# Minibinder variants against a phage major tail protein

The target is the Phi13 family phage major tail protein from Enterococcus cecorum.

Target sequence: MALVGFKKATIAVLNDELKVVSTKKYVVEGKQGKGATSSFELSGLSSEAVKAYGSDVAYYVVQDGVGDPNMKLNLLDLPFDIENEILGTLKKSEGLFLYGEATKAPNVAIMLESKALNGERVAVGIFCGKFSKDSMSANTKEDKTPTPEPDEYTVAISAKTIDDKAQYVAKAVGDTAVTALENLLFVNAAA

Starting binder sequence: SNLVSAEDRQEYREAQIDLRNDRMFLRQAERSGGGPPEFIAFLRRDIRELEELIAAFEELFAAAQ

Folding the sequences together gives this model.
Amino acid sequence: MALVGFKKATIAVLNDELKVVSTKKYVVEGKQGKGATSSFELSGLSSEAVKAYGSDVAYYVVQDGVGDPNMKLNLLDLPFDIENEILGTLKKSEGLFLYGEATKAPNVAIMLESKALNGERVAVGIFCGKFSKDSMSANTKEDKTPTPEPDEYTVAISAKTIDDKAQYVAKAVGDTAVTALENLLFVNAAA
Amino acid sequence: SNLVSAEDRQEYREAQIDLRNDRMFLRQAERSGGGPPEFIAFLRRDIRELEELIAAFEELFAAAQ
């Protein structure tokens, strides 16, 4: 059974200049090809597309003229400390984490990578997003250990200026195009 | 009696989402004057393969009813 979903997510916390904060670039990979438990859905994107470059297959950077671009993102195996960082959750003195207030969520860049059915590398990038969690799972079935299920996140998408154009989302096909997208997404901040 | 696993249903949902995403990218590329031919060819092939995969899942689910 062929999978077209993503198998690897790279998430980087950005500073106010949309550059990667040192040491805050995280890779989340599916276990043993479990990309089927990780998915995304894009909404609110404009109908206008802008050509971007790669050596094998050009990728598209979607320029939004209208709408509220967002992504619903399902992740399995997101480490708890990384989740709290990207959601901006607060730890109370009672040892309780506060969830649901995303006013402090940082800007992040996201790359979702998989392979097409023919084996080519495929990636989708979010240049600037903010995470929120659509549902807090109360998966305590009192009589057993919860089965791992993907958490669903909403990512509100905003623009990054690239070549004097506001760019929200890109798709890359092929090794060269994926590498170029990675370089556009994850520009390191000065120390 | 249950021939359809949770993994099969998850893969079906993900294929449907992937198809929607690919169709979105294809529509945007076509509106921009046809877009790069190789990118469009990739999307059209991927969409066809996803449609076939979705149809196969739907046959599997119907057989399990």

Every structure and binding outcome here is a computational prediction, and none comes from an experiment.

## Pro36Asp+Asp46Tyr

Q: A colleague expects Pro36Asp+Asp46Tyr to bind more poorly than the starting design. Do the predictions agree?

A: Yes, predicted binding is weaker, and the start remains the incumbent, the best design so far. The binder's loop residue Pro36 rests against target Lys51 and Ala58, while Asp46 in helix 2 grazes target Val4. The variant cannot be placed reliably, and neither mutation can be blamed alone.

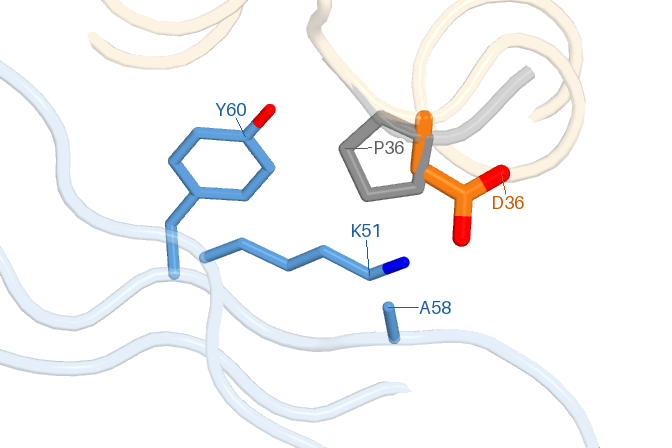
Pro36Asp overlaid on the earlier pose near target Lys51, Ala58 and Tyr60, with the old side chain gray, the new one orange and target residues blue. Only one of the repeated predictions is pictured each time, with dashes for its possible hydrogen bonds; the text goes by what most predictions agree on, which may be fewer bonds.

## Gln28His

Q: What happens to binding if we go with Gln28His?

A: It is predicted to improve, making this the incumbent. In binder helix 1, Gln28 lies against target Ser47 and Val62. His28 instead meets target Leu45, Ser46 and Tyr60, hydrogen-bonding to the Ser46 backbone and, through its own backbone, to Tyr60. A ring that both packs and hydrogen-bonds probably suits this partly polar patch.

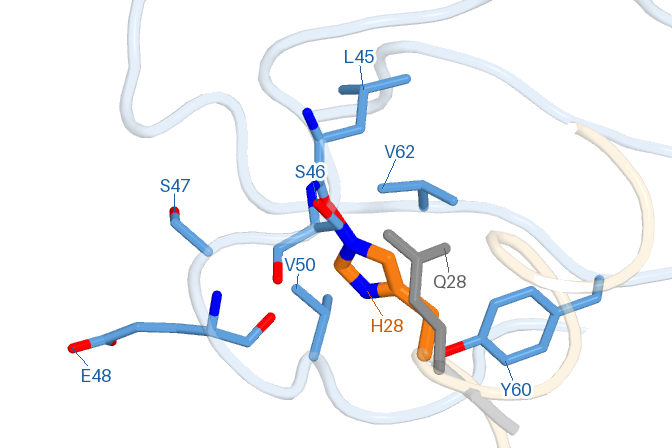
Gln28His among target Leu45, Ser46, Ser47, Tyr60 and Val62.

## Ala29Val

Q: After Ala29Val, does binding go down?

A: Yes, predicted binding falls sharply. Ala29 in binder helix 1 sits against target Tyr60, and valine leaves no dependable pose. Its branched side chain may need more room than this spot offers, so alanine stays.

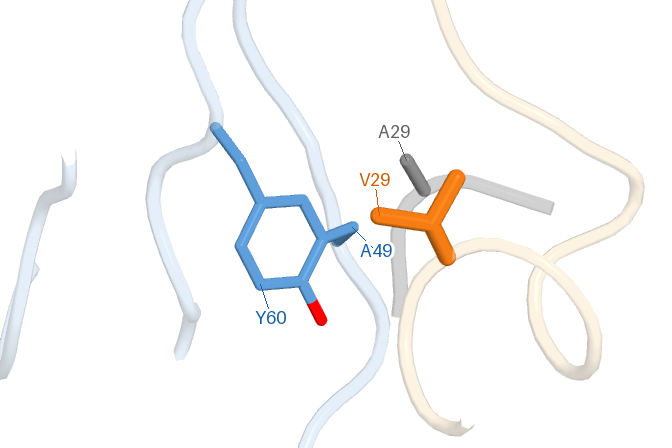
Ala29Val beside target Ala49 and Tyr60.

## Asn21Leu+His28Leu

Q: Is binding increased, decreased or unchanged by Asn21Leu+His28Leu?

A: Greatly decreased in the prediction, so both are dropped. In binder helix 1, Asn21 hydrogen-bonds to the backbone of target Phe40 and Leu42, as His28 does to that of target Ser46. Leucine side chains cannot make these bonds, which may explain why the variant's placement is uncertain, though the two effects are not separated.

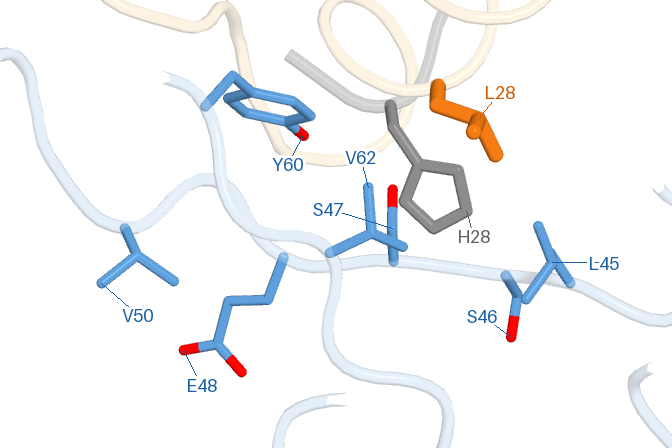
His28Leu near target Leu45, Ser46 and Tyr60.

## Gly35Ala

Q: Does Gly35Ala reduce the binder's affinity?

A: No, computed affinity stays about level, and the incumbent stands. Gly35 in the binder's loop has no lasting target contact, whereas alanine reaches target Tyr60. Binder Phe25 also picks up target Val124, yet these additions bring no clear benefit.

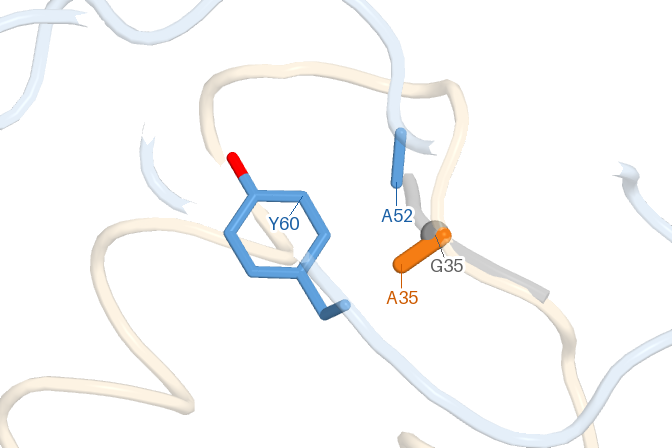
Gly35Ala with target Ala52 and Tyr60.

## Asp22Lys

Q: What would you expect Asp22Lys to do to binding, if anything?

A: Weaken it severely, according to the prediction, so aspartate is kept. Asp22 in binder helix 1 forms a salt bridge with target Lys171. Lysine would replace that attraction with two neighboring positive charges, a likely reason that no convincing complex emerges.

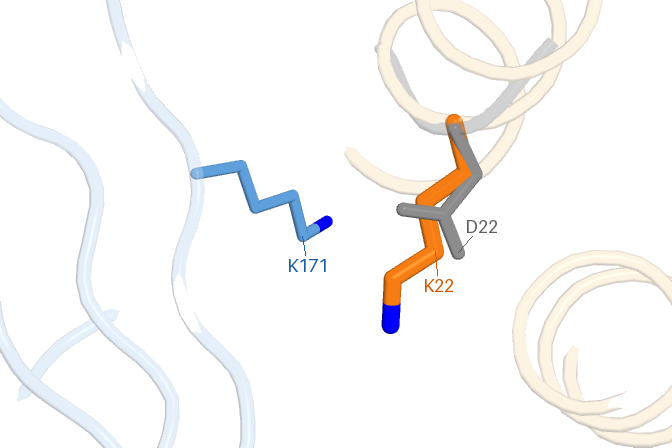
Asp22Lys overlaid on the earlier pose beside target Lys171.

## Ala29Arg

Q: Is it true, as a colleague suspects, that Ala29Arg binds more poorly than the incumbent?

A: Yes, it is predicted to bind far more poorly and is set aside. Alanine fits against target Tyr60, but arginine gives no trustworthy pose. Together with the valine result, this suggests that binder helix 1 has room here for only a small side chain.

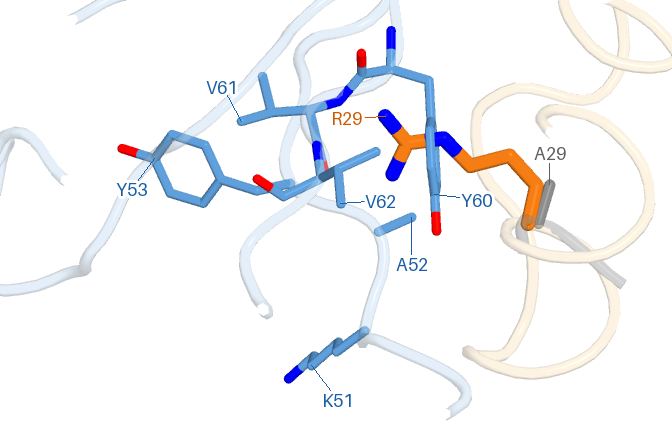
Ala29Arg overlaid on the earlier pose near target Lys51, Tyr53 and Tyr60.

## Phe57Tyr

Q: What happens to binding with Phe57Tyr?

A: Very little in the model, so the incumbent holds. Phe57 in binder helix 2 only brushes target Met1, and tyrosine keeps no regular contact, although binder His28 gains one with target Ser47. The position seems too peripheral for an added hydroxyl to matter.

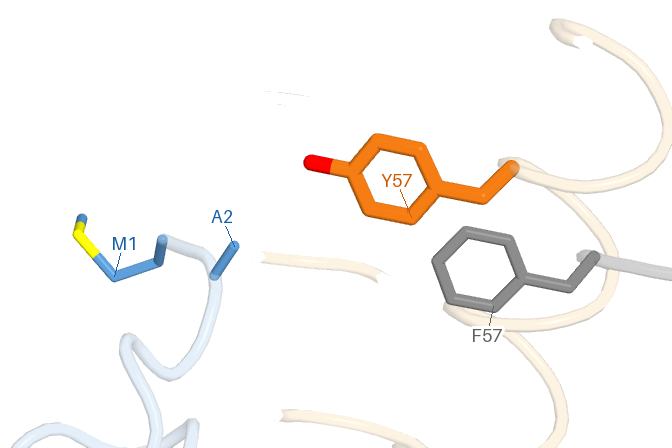
Phe57Tyr near target Met1 and Ala2.

## Phe25Tyr+Ser32Ala

Q: May I ask whether binding drops after Phe25Tyr+Ser32Ala?

A: Yes, modelled binding drops steeply, and the pair is discarded. In binder helix 1, Phe25 nestles among target Leu42, Val62, Val169, Ala170 and Lys171, while Ser32 touches target Lys51. The variant has no reliable placement. Burying a hydroxyl in that largely nonpolar pocket could be costly, but Ser32Ala may contribute too.

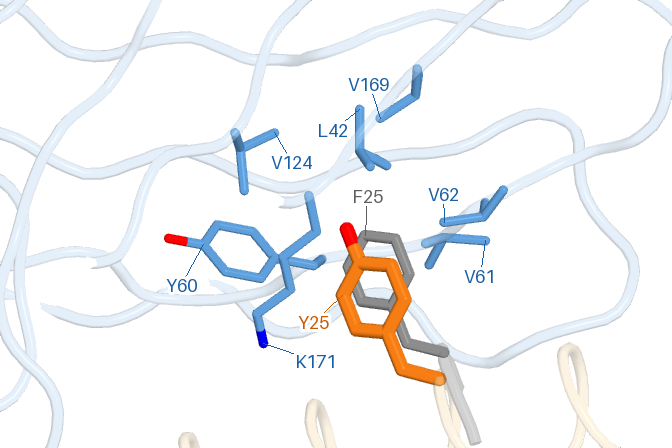
Phe25Tyr among target Leu42, Val62, Val124, Val169 and Lys171.

## Asp18Leu

Q: How would you classify binding after Asp18Leu: increased, decreased or unchanged?

A: Roughly unchanged in the prediction, so Asp18 stays. This residue of binder helix 1 has no consistent partner in the incumbent, and leucine merely skims target Phe6, presumably burying too little surface to help.

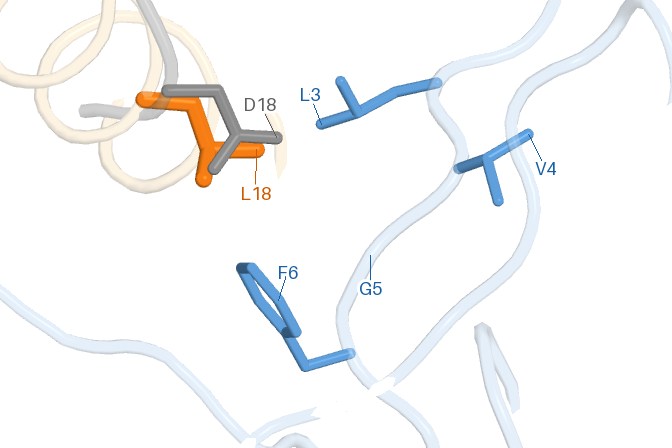
Asp18Leu beside target Val4, Gly5 and Phe6.

## Asp8His+Glu14Ile+Arg31Ile+Arg45Lys

Q: Does Asp8His+Glu14Ile+Arg31Ile+Arg45Lys lower affinity?

A: No, it raises predicted affinity greatly, and all four mutations enter the incumbent. In binder helix 1, Glu14 hardly reaches target Ser39, whereas Ile14 settles against target Val4, Thr37 and Ser39. The other three positions lose faint contacts: binder Asp8 with target Met1, Arg31 with target Ser47 and Glu48, and Arg45, in helix 2, with target Asn118 and Glu120. Isoleucine's nonpolar packing at position 14 is a plausible explanation, but no variant isolates it.

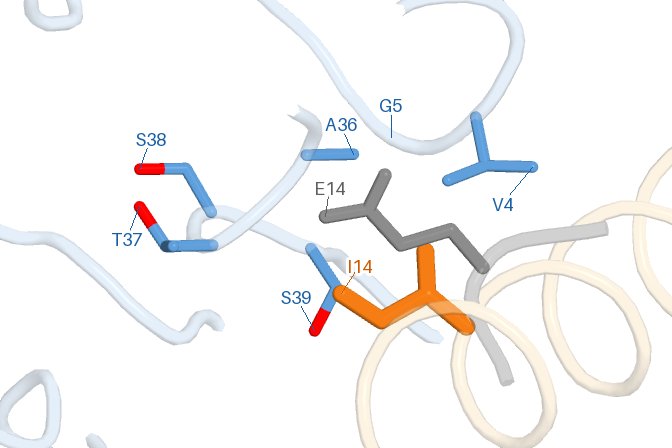
Glu14Ile with target Val4, Thr37 and Ser39.

## Arg20Tyr+Phe25Asp+His28Leu+Pro36Ile

Q: What should we expect from Arg20Tyr+Phe25Asp+His28Leu+Pro36Ile?

A: Much weaker predicted binding, so none is kept. In the incumbent, Arg20 forms a salt bridge with target Glu41, and Phe25 fills the pocket around target Leu42, Val124 and Val169. Binder His28 and Pro36 make only light contacts here. The variant's pose is unresolved. Losing an ion pair and burying a charge could both hurt, but their shares are unknown.

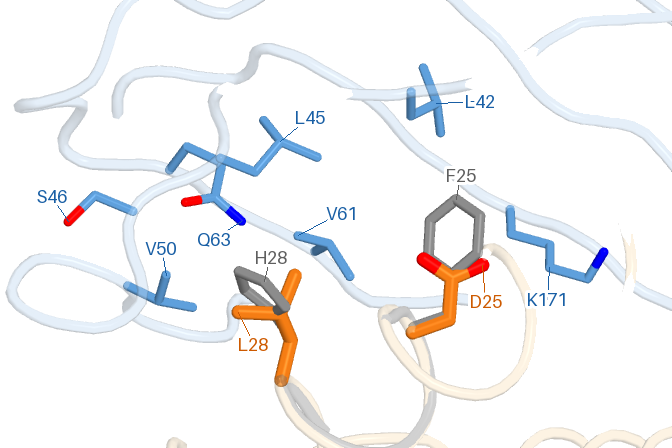
Phe25Asp and His28Leu overlaid on the earlier pose near target Leu42, Leu45, Ser46 and Lys171.

## Glu11Phe+Phe39Ile

Q: My colleague thinks Glu11Phe+Phe39Ile binds less well than the incumbent. Is that so?

A: Yes, computed binding is weaker, and the incumbent remains. In binder helix 1, Phe11 keeps glutamate's contact with target Val4 and adds target Met1 and Gly35. In helix 2, Ile39 retains target Tyr60 and Val173 and gains Ala58 and Tyr59, but loses Lys171. Contacts shift elsewhere too: binder Phe42 gains target Lys171, for example, while binder Phe25 loses target Ala170. This mixed picture does not clearly explain the decline.

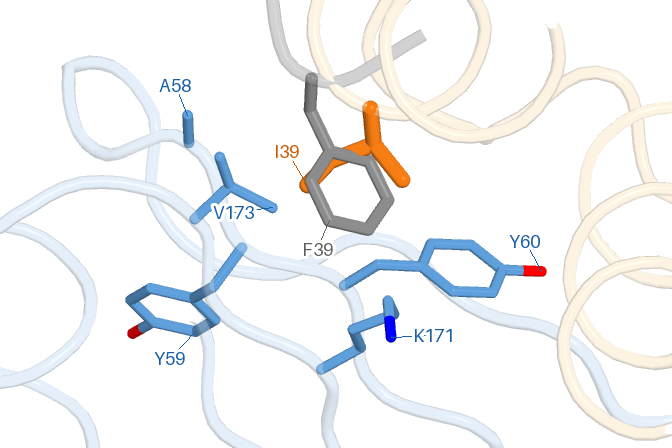
Phe39Ile among target Ala58, Tyr59, Tyr60, Lys171 and Val173.

## Gly35Ala+Lys45Arg

Q: What happens if we go with Gly35Ala+Lys45Arg?

A: Predicted binding improves, and this becomes the incumbent. Ala35 gives the binder's loop a contact with target Tyr60, while the restored Arg45 in helix 2 lightly touches target Asn118 and Glu120, where lysine has no steady partner. Gly35Ala alone is neutral in an earlier background, so the gain may reflect arginine, the pairing or the changed background.

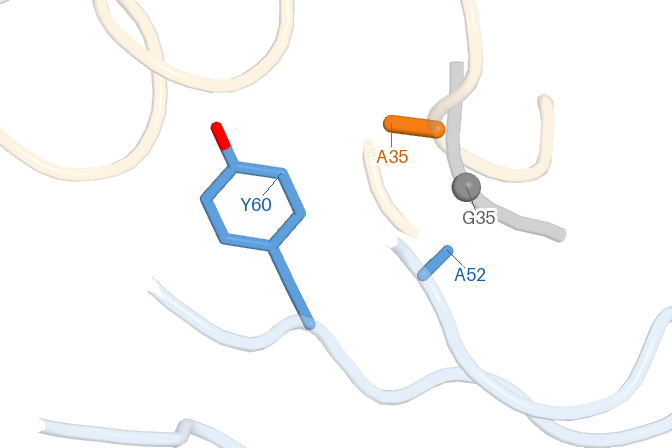
Gly35Ala beside target Ala52 and Tyr60.

## Phe42Tyr

Q: Does binding go down after Phe42Tyr?

A: Yes, it goes down in the model, so phenylalanine stays. Phe42 in binder helix 2 lies against target Ala116, Val122 and Val173, and tyrosine loses the Ala116 contact. Its hydroxyl probably fits this nonpolar patch poorly.

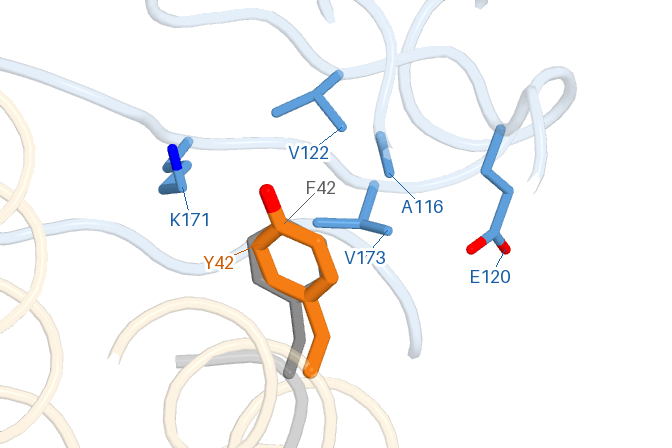
Phe42Tyr near target Ala116, Val122 and Val173.

## Glu11Asn+Ala35Leu+Phe39Gln+Phe42Ile

Q: Does Glu11Asn+Ala35Leu+Phe39Gln+Phe42Ile leave binding increased, decreased or unchanged?

A: Predicted binding is greatly decreased, and the incumbent stays. Binder Glu11 touches target Val4 and Lys34 and hydrogen-bonds to the backbone of target Gly35, while binder Ala35 meets target Tyr60. Binder Phe39 and Phe42 cover target strand residues including Tyr59, Tyr60, Val122 and Val173. No credible pose is found for the variant. Removing both rings may undo that packing, though any of the four mutations could contribute.

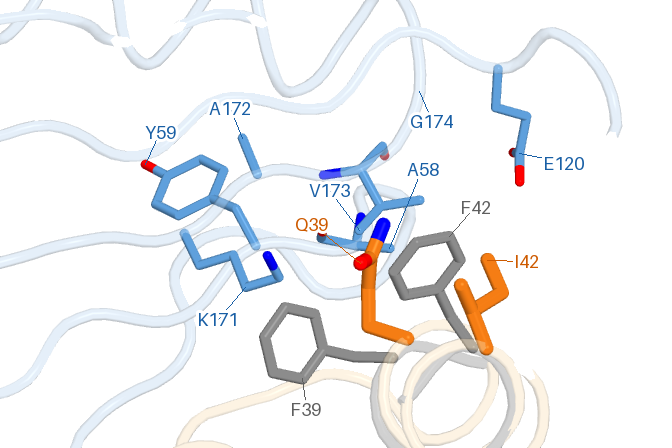
Phe39Gln and Phe42Ile overlaid on the earlier pose near target Tyr59, Lys171 and Val173.

## The final design and what the target favors

The best design overall carries Asp8His+Glu14Ile+Gln28His+Arg31Ile+Gly35Ala. It has a confidently modelled interface and is predicted to bind far better than the start.

Final binder sequence: SNLVSAEHRQEYRIAQIDLRNDRMFLRHAEISGGAPPEFIAFLRRDIRELEELIAAFEELFAAAQ

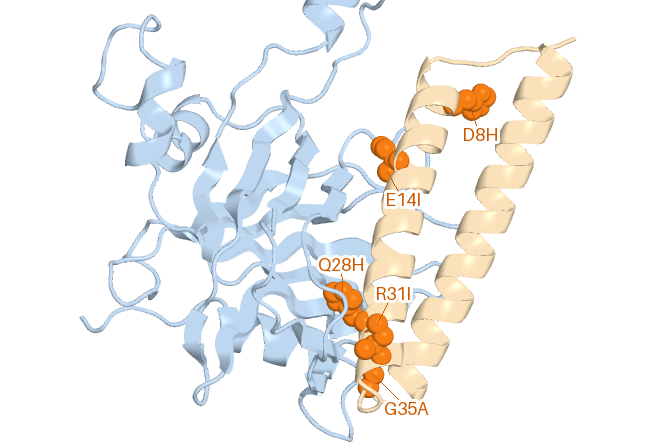
The whole final complex, with the target pale blue, the binder pale orange and side chains that differ from the start as orange spheres.

The predictions favor phenylalanines at binder positions 25, 39 and 42 against the target's largely nonpolar strand surface, although only position 42 is tested alone. Around them, they favor matched polar groups: binder Asn21 and His28 hydrogen-bonding to the target backbone, Asp22 pairing with target Lys171, and Arg20 with target Glu41. Target Tyr60 is best met by a small alanine at binder position 29. Binder Ile14, Ala35 and Arg45 belong to favored combinations, without individual credit.

The predictions argue against valine or arginine at binder position 29, a positive charge at 22 and tyrosine at 42. They also disfavor combinations that strip away the central rings or the hydrogen bonds to the target backbone, while the substitutions tried at binder positions 18 and 57 make little difference.